Substitutions in a nanobody designed against a tissue inhibitor of metalloproteinase

The target is a tissue inhibitor of metalloproteinase, or possibly one domain of it, with this sequence: MKNQFLKKILLLTTMLISFNSFACECITYAVVDGKSHKELKLEASFEYATIIFYGNYIGNGKFESIKIYRGKKMLLNKKLIEEKDVRTNCDYYFEKNKKYLVFGKIDENGKLQTSVCLSNSQIDNKSELKFVKKYLKK

The site combines a partly acidic helix, neighbouring strands and several loops bearing hydrophobic residues and cysteines. The nanobody starts as: QVQLVESGGGLVQPGGSLRLSCAASGFTFSSSHMTWVRQAPGKGPEWIAVIFSSGTIRRTDSTKGRFTISRDNAKNTLYLQMTSLKPEDTALYYCAKISNGNGYIEYRGPGTQVTVSS

This is the structural model for those sequences.
Amino acid sequence: MKNQFLKKILLLTTMLISFNSFACECITYAVVDGKSHKELKLEASFEYATIIFYGNYIGNGKFESIKIYRGKKMLLNKKLIEEKDVRTNCDYYFEKNKKYLVFGKIDENGKLQTSVCLSNSQIDNKSELKFVKKYLKK
Amino acid sequence: QVQLVESGGGLVQPGGSLRLSCAASGFTFSSSHMTWVRQAPGKGPEWIAVIFSSGTIRRTDSTKGRFTISRDNAKNTLYLQMTSLKPEDTALYYCAKISNGNGYIEYRGPGTQVTVSS
Repeated sequence: MKNQFLKKILLLTTMLISFNSFACECITYAVVDGKSHKELKLEASFEYATIIFYGNYIGNGKFESIKIYRGKKMLLNKKLIEEKDVRTNCDYYFEKNKKYLVFGKIDENGKLQTSVCLSNSQIDNKSELKFVKKYLKK
Repeated sequence: QVQLVESGGGLVQPGGSLRLSCAASGFTFSSSHMTWVRQAPGKGPEWIAVIFSSGTIRRTDSTKGRFTISRDNAKNTLYLQMTSLKPEDTALYYCAKISNGNGYIEYRGPGTQVTVSS
């Protein structure tokens, strides 16, 4: 009786602990109507994100915005966009002095949040961003 | 507290149908993006479908035409209608809430077992 009860409690706690110890859980899209995982993830990123901008990562969690595509009001139309301070296993890695199309949101502290589950991408030339208009149209 | 509770699984013969439900609470369901994922024994998670808060749907080609995702915002409930079931559809099926703005699976339920066997 006592040993069975303890085994049940241990099993429950083991399940709960295991449930919370994973890498970032992103959807791995299958091919849909001839569209690749990369294309579907991009489409989904335009649905998920409340902030979309093109900017230069200048280091230390900071972007100089070049173009804001979505969320100008939430960014207060600022040139400097700052990432949240706390890192997680979902964080996207940005290289200093590289330009990115960035998807995400602004948290309650006015800080950018994004993740590896969004289609953040290094884009060296702004002309490569013509496709963004297609996804922003109704 | 966020809760997702799946139901409607069970044992079914090949060619049969099931309707899975996912009862949601603890968050604003109508503004959330929701997904179904399945996991067969010894395999990694396989995405089935997503329904965005906008109502736009995307589905995996592997189940195309047999599985339909839907939502009822008044009942805070997500559905998966499955038809023409095959033995390879045997899996644990989860619903999940996608983080608004971040795109990762933020919460998922314990799942409901679907077993397709003669």

Numbering is sequential along each chain and follows no antibody scheme. Initially, CDR2 lies against the target helix around E43, A44, E47 and Y48. CDR3 reaches target E25, Q113, S115 and the cysteines, while framework residues cover the target loop from I27 to D33. All structures and outcomes here are computed, not measured, with each effect reflecting how a predicted interface is rated.

1. F52Y with G101F is predicted to be strongly deleterious. In the starting design, binder F52 rests on target A44, E47 and Y48, and binder G101 makes a backbone hydrogen bond with that same Y48. The variant cannot be placed reliably. Added bulk at either position could crowd the helix, but the two effects cannot be separated.

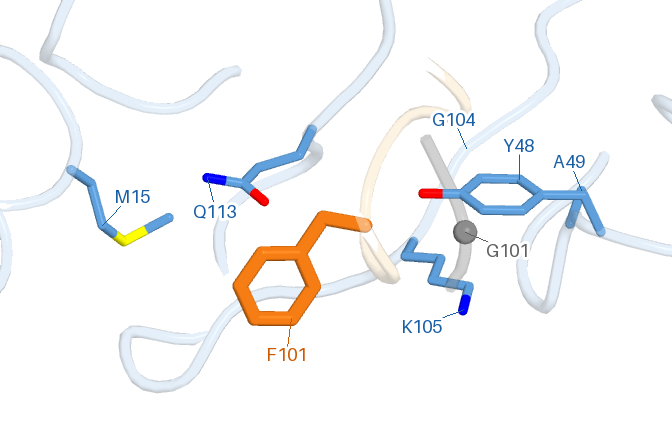
Binder G101F near target Y48, A49 and K105, with the old side chain gray, the new one orange and target residues blue. The close-ups each come from a single predicted structure, whose polar contacts are dashed; the text counts only contacts that most of the models share.

2. Pairing F52K with R58Y is also predicted to be strongly deleterious. It removes both the binder's aromatic ring on the helix and the arginine that forms a salt bridge with target E43. No dependable complex emerges to show which loss matters more.

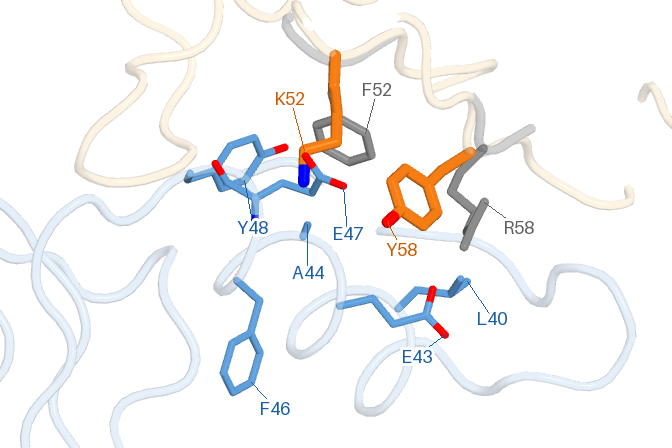
Binder R58Y and F52K laid onto the earlier pose, beside target L40, E43, E47 and Y48.

3. In CDR3, N102L with G103I is predicted to be highly deleterious. Binder N102 had hydrogen bonded to target Q113 and, through its backbone, S115, while binder G103 only grazed target Y48, C117 and L118. The variant's placement is uncertain. Possibly the loop needs the small size or backbone freedom of glycine.

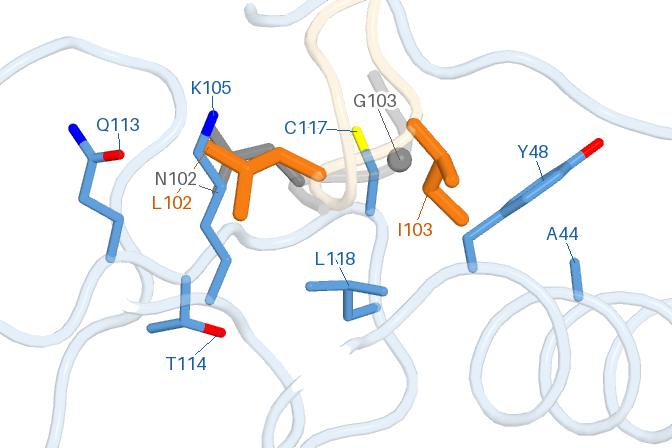
Binder N102L and G103I among target Y48, Q113, C117 and L118.

4. For F52D, G101D and N102S together, the prediction is strongly deleterious. No convincing arrangement is found. The substitutions remove the ring from the helix and put two carboxylates near a surface already carrying target E47, so lost packing and charge repulsion are both plausible causes.

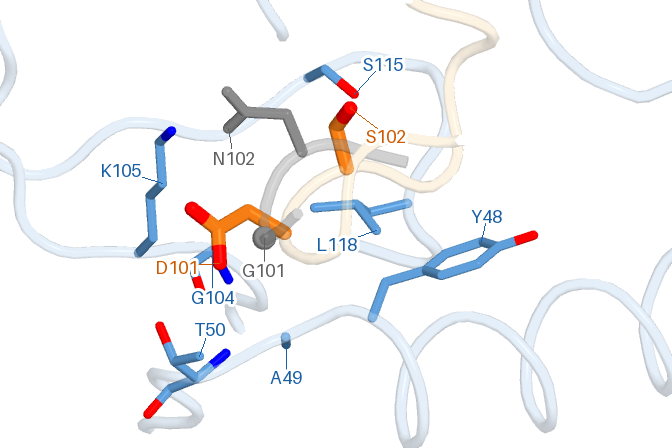
Binder N102S and G101D laid onto the earlier pose, near target Y48, K105 and S115.

5. R58Y with I105V is predicted to be neutral, so the starting sequence remains the working design. Binder Y58 replaces the salt bridge to target E43 with a hydrogen bond and packs against target L40 and E43. Binder V105 keeps the backbone bond to target E25 but no longer reaches I27. The salt bridge therefore looks replaceable, which makes F52K the likelier problem in step 2.

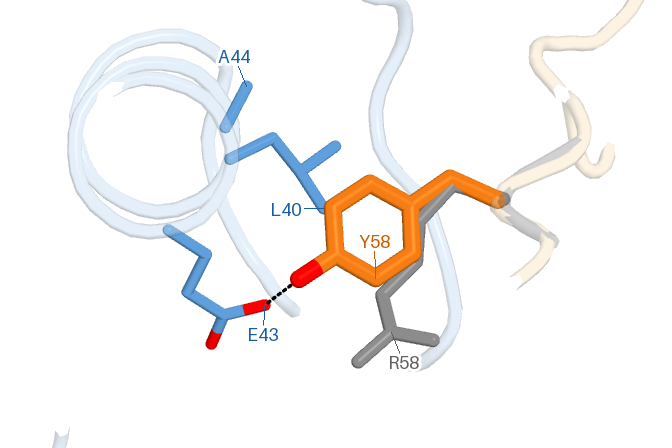
Binder R58Y beside target L40, E43 and A44.

6. H33R with V50I is predicted to be severely deleterious. Binder H33 had packed against target Y48, which binder V50 also brushed. The variant has no reliable pose, but both replacements are larger, suggesting limited room around that tyrosine.

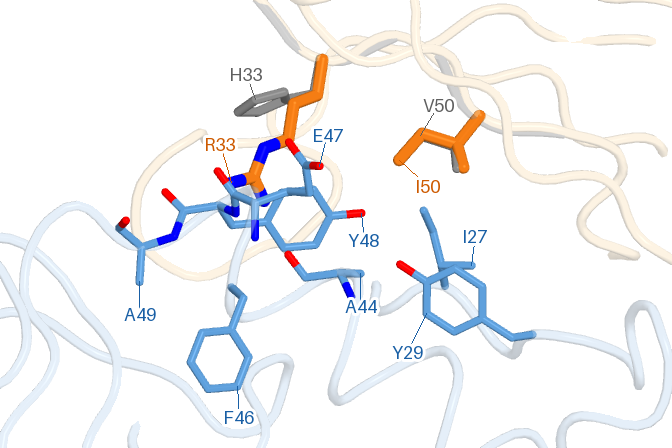
Binder H33R and V50I laid onto the earlier pose, near target I27, Y29, E47 and Y48.

7. S53R with N100D is predicted to be beneficial, and both enter the working design. Binder S53 had no lasting contact, whereas R53 lightly touches target E47, Y48 and T50. Binder position 100 goes from glancing contact with target Y48 and K105 to a backbone hydrogen bond with K105. Each new charge sits near an opposite one on the target, which may help, though neither substitution is tested alone.

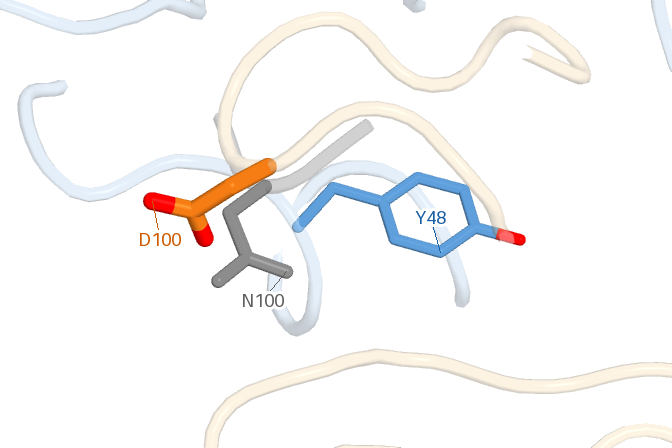
Binder N100D with target Y48.

8. The combination of F52Y and R53N is predicted to be strongly deleterious. Binder Y52 still covers target A44, E47 and Y48, but N53 gives up the arginine's light contacts, and binder W47 loses target V32. These modest changes do not readily explain so large a drop. An awkwardly buried hydroxyl or the lost positive charge could contribute.

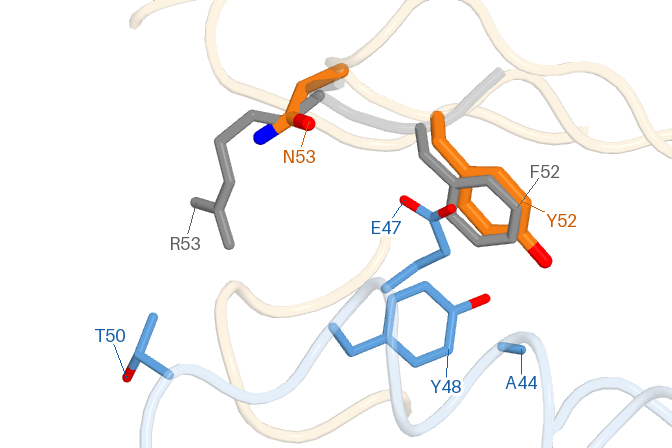
Binder F52Y and R53N against target A44, E47, Y48 and T50.

9. A large deleterious effect is predicted for F52Y with Y104R. Binder Y104 had lain across target C24, C90, S115 and C117, an uncharged, sulfur-rich patch that should suit an aromatic ring better than a charged group. The variant is not confidently docked, and F52Y may share the responsibility.

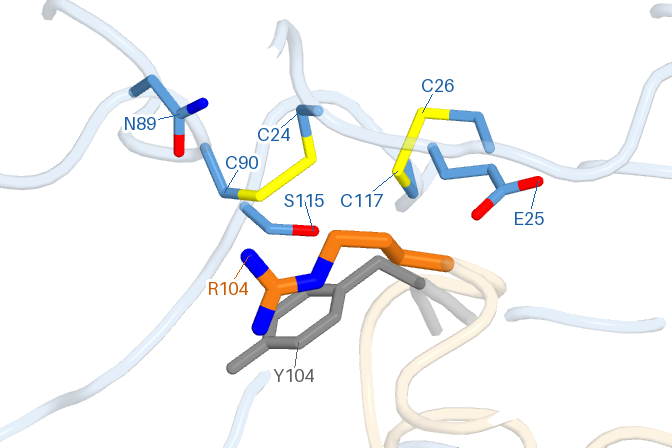
Binder Y104R laid onto the earlier pose, near target C24, C90, S115 and C117.

10. F52W with Y104I is likewise predicted to be highly deleterious. Both side chains are hydrophobic, yet no trustworthy pose results. Shape probably matters at one or both positions, since tryptophan needs more room on the helix and isoleucine offers the cysteines no flat face.

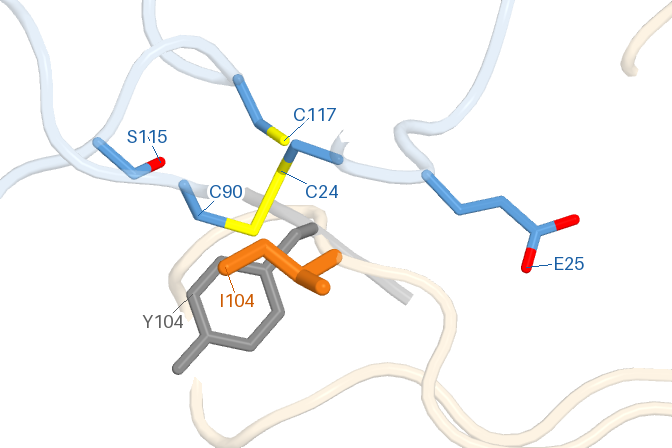
Binder Y104I beside target C24, C90, S115 and C117.

11. N102H with Y104L is predicted to be strongly deleterious. In the working design, binder N102 hydrogen bonds to the backbone of target T114 and to S115, next to the patch under binder Y104. The new contacts cannot be assigned with confidence. This time binder F52 is intact, which strengthens the case for keeping Y104, although the histidine could also be at fault.

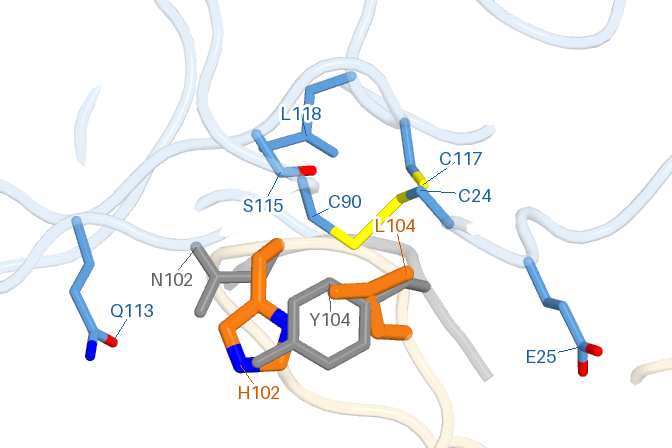
Binder N102H and Y104L among target C24, C90, Q113, S115 and C117.

12. Together, T56R, R58L and E106D are predicted to be beneficial and are carried forward. Binder T56 had hydrogen bonded to target E47, and R56 now lies along it and forms a salt bridge. Binder L58 trades the salt bridge with target E43 for packing against target L40. Binder position 106 makes no persistent contact before or after. The gain plausibly comes from CDR2 matching both the acidic and the nonpolar parts of the helix.

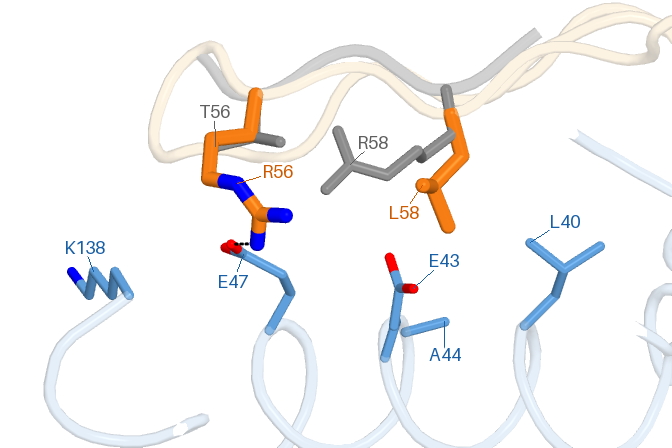
Binder R58L and T56R facing target L40, E43, A44 and E47.

13. The prediction for H33K, S54Y and I105H is severely deleterious. All three alter existing contacts: binder H33 with target Y48, the hydrogen bond from binder S54 to target E47, and binder I105 with target E25 and I27. Without a credible pose, the loss cannot be traced to any one of them.

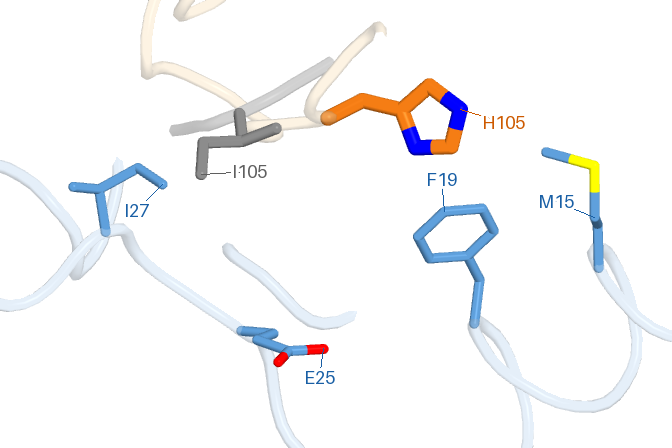
Binder I105H near target E25 and I27.

14. S99A with N102L is predicted to be beneficial, and the working design takes both. Binder L102 loses the hydrogen bond to target Q113 but keeps its backbone bond to S115 and now nestles against target K105, Q113 and T114. These polar residues have aliphatic portions that a leucine can cover. Binder position 99 still has no steady contact, though alanine might influence the loop's shape. Since leucine is accepted here, G103I becomes the likelier cause of the loss in step 3.

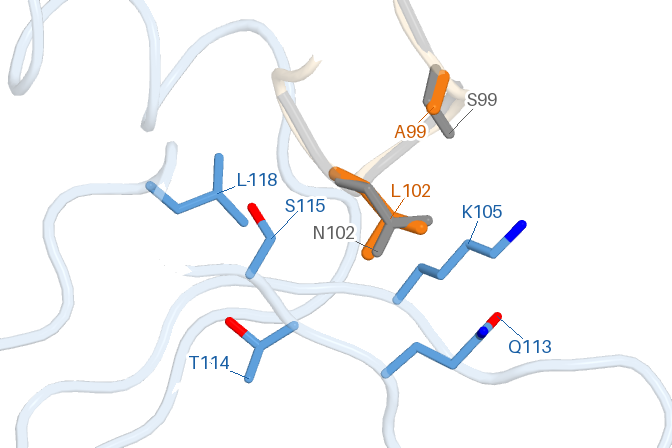
Binder N102L and S99A with target K105, Q113, T114 and S115.

15. R53Y with I105H is predicted to be strongly deleterious. Binder Y53 loses the arginine's light contacts, and binder H105 still touches target E25 but lacks the backbone hydrogen bond. The nanobody shifts, so binder T35 leaves target I27, and binder F52 and I98 leave target Y48. New backbone hydrogen bonds, from binder D100 to target S115 and from binder G101 to target Y48 and S115, apparently do not compensate.

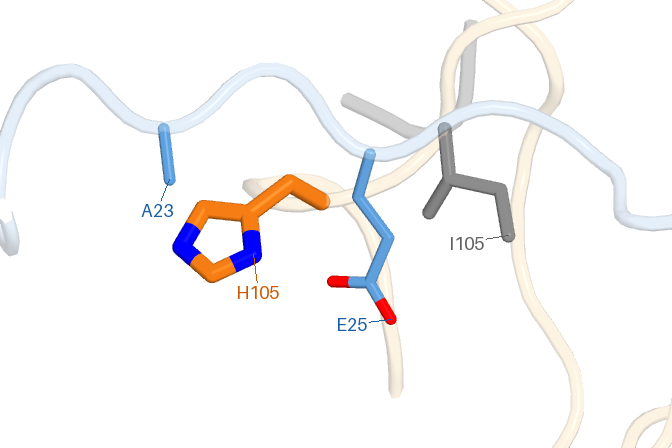
Binder I105H near target A23 and E25, with the old binder laid onto the new pose.

The best design is the one from step 14, carrying S53R, T56R, R58L, S99A, N100D, N102L and E106D. Its interface is confidently modelled and is predicted to be far better than that of the start. Its sequence is: QVQLVESGGGLVQPGGSLRLSCAASGFTFSSSHMTWVRQAPGKGPEWIAVIFRSGRILRTDSTKGRFTISRDNAKNTLYLQMTSLKPEDTALYYCAKIADGLGYIDYRGPGTQVTVSS

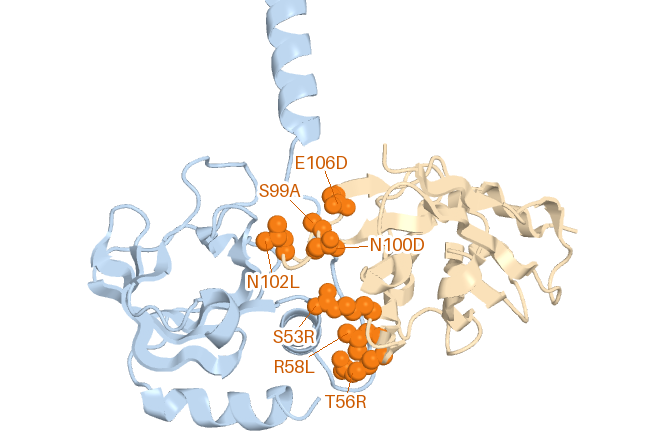
The whole final complex, with the target pale blue, the binder pale orange and side chains that differ from the start as orange spheres.

The predictions favor a binder that packs closely around target Y48 and I27, here through binder H33, T35, W47, F52 and I98. Along the helix, they favor a small hydrogen bond donor at binder position 54, an arginine at 56 that bridges target E43 and E47 in the final model, and a side chain at 58 able to cover target L40. In CDR3, they favor leucine at 102, tyrosine at 104 over the target cysteines, and a branched aliphatic residue at 105 that preserves the backbone bond to target E25. Binder R53 and D100 appear useful as complementary charges at the rim.

The predictions argue against replacing binder F52, R53 or Y104, enlarging the glycines at 101 and 103, putting a long basic side chain at 33, or putting histidine at 105. Each of these cautions is an inference from substitutions made in combination.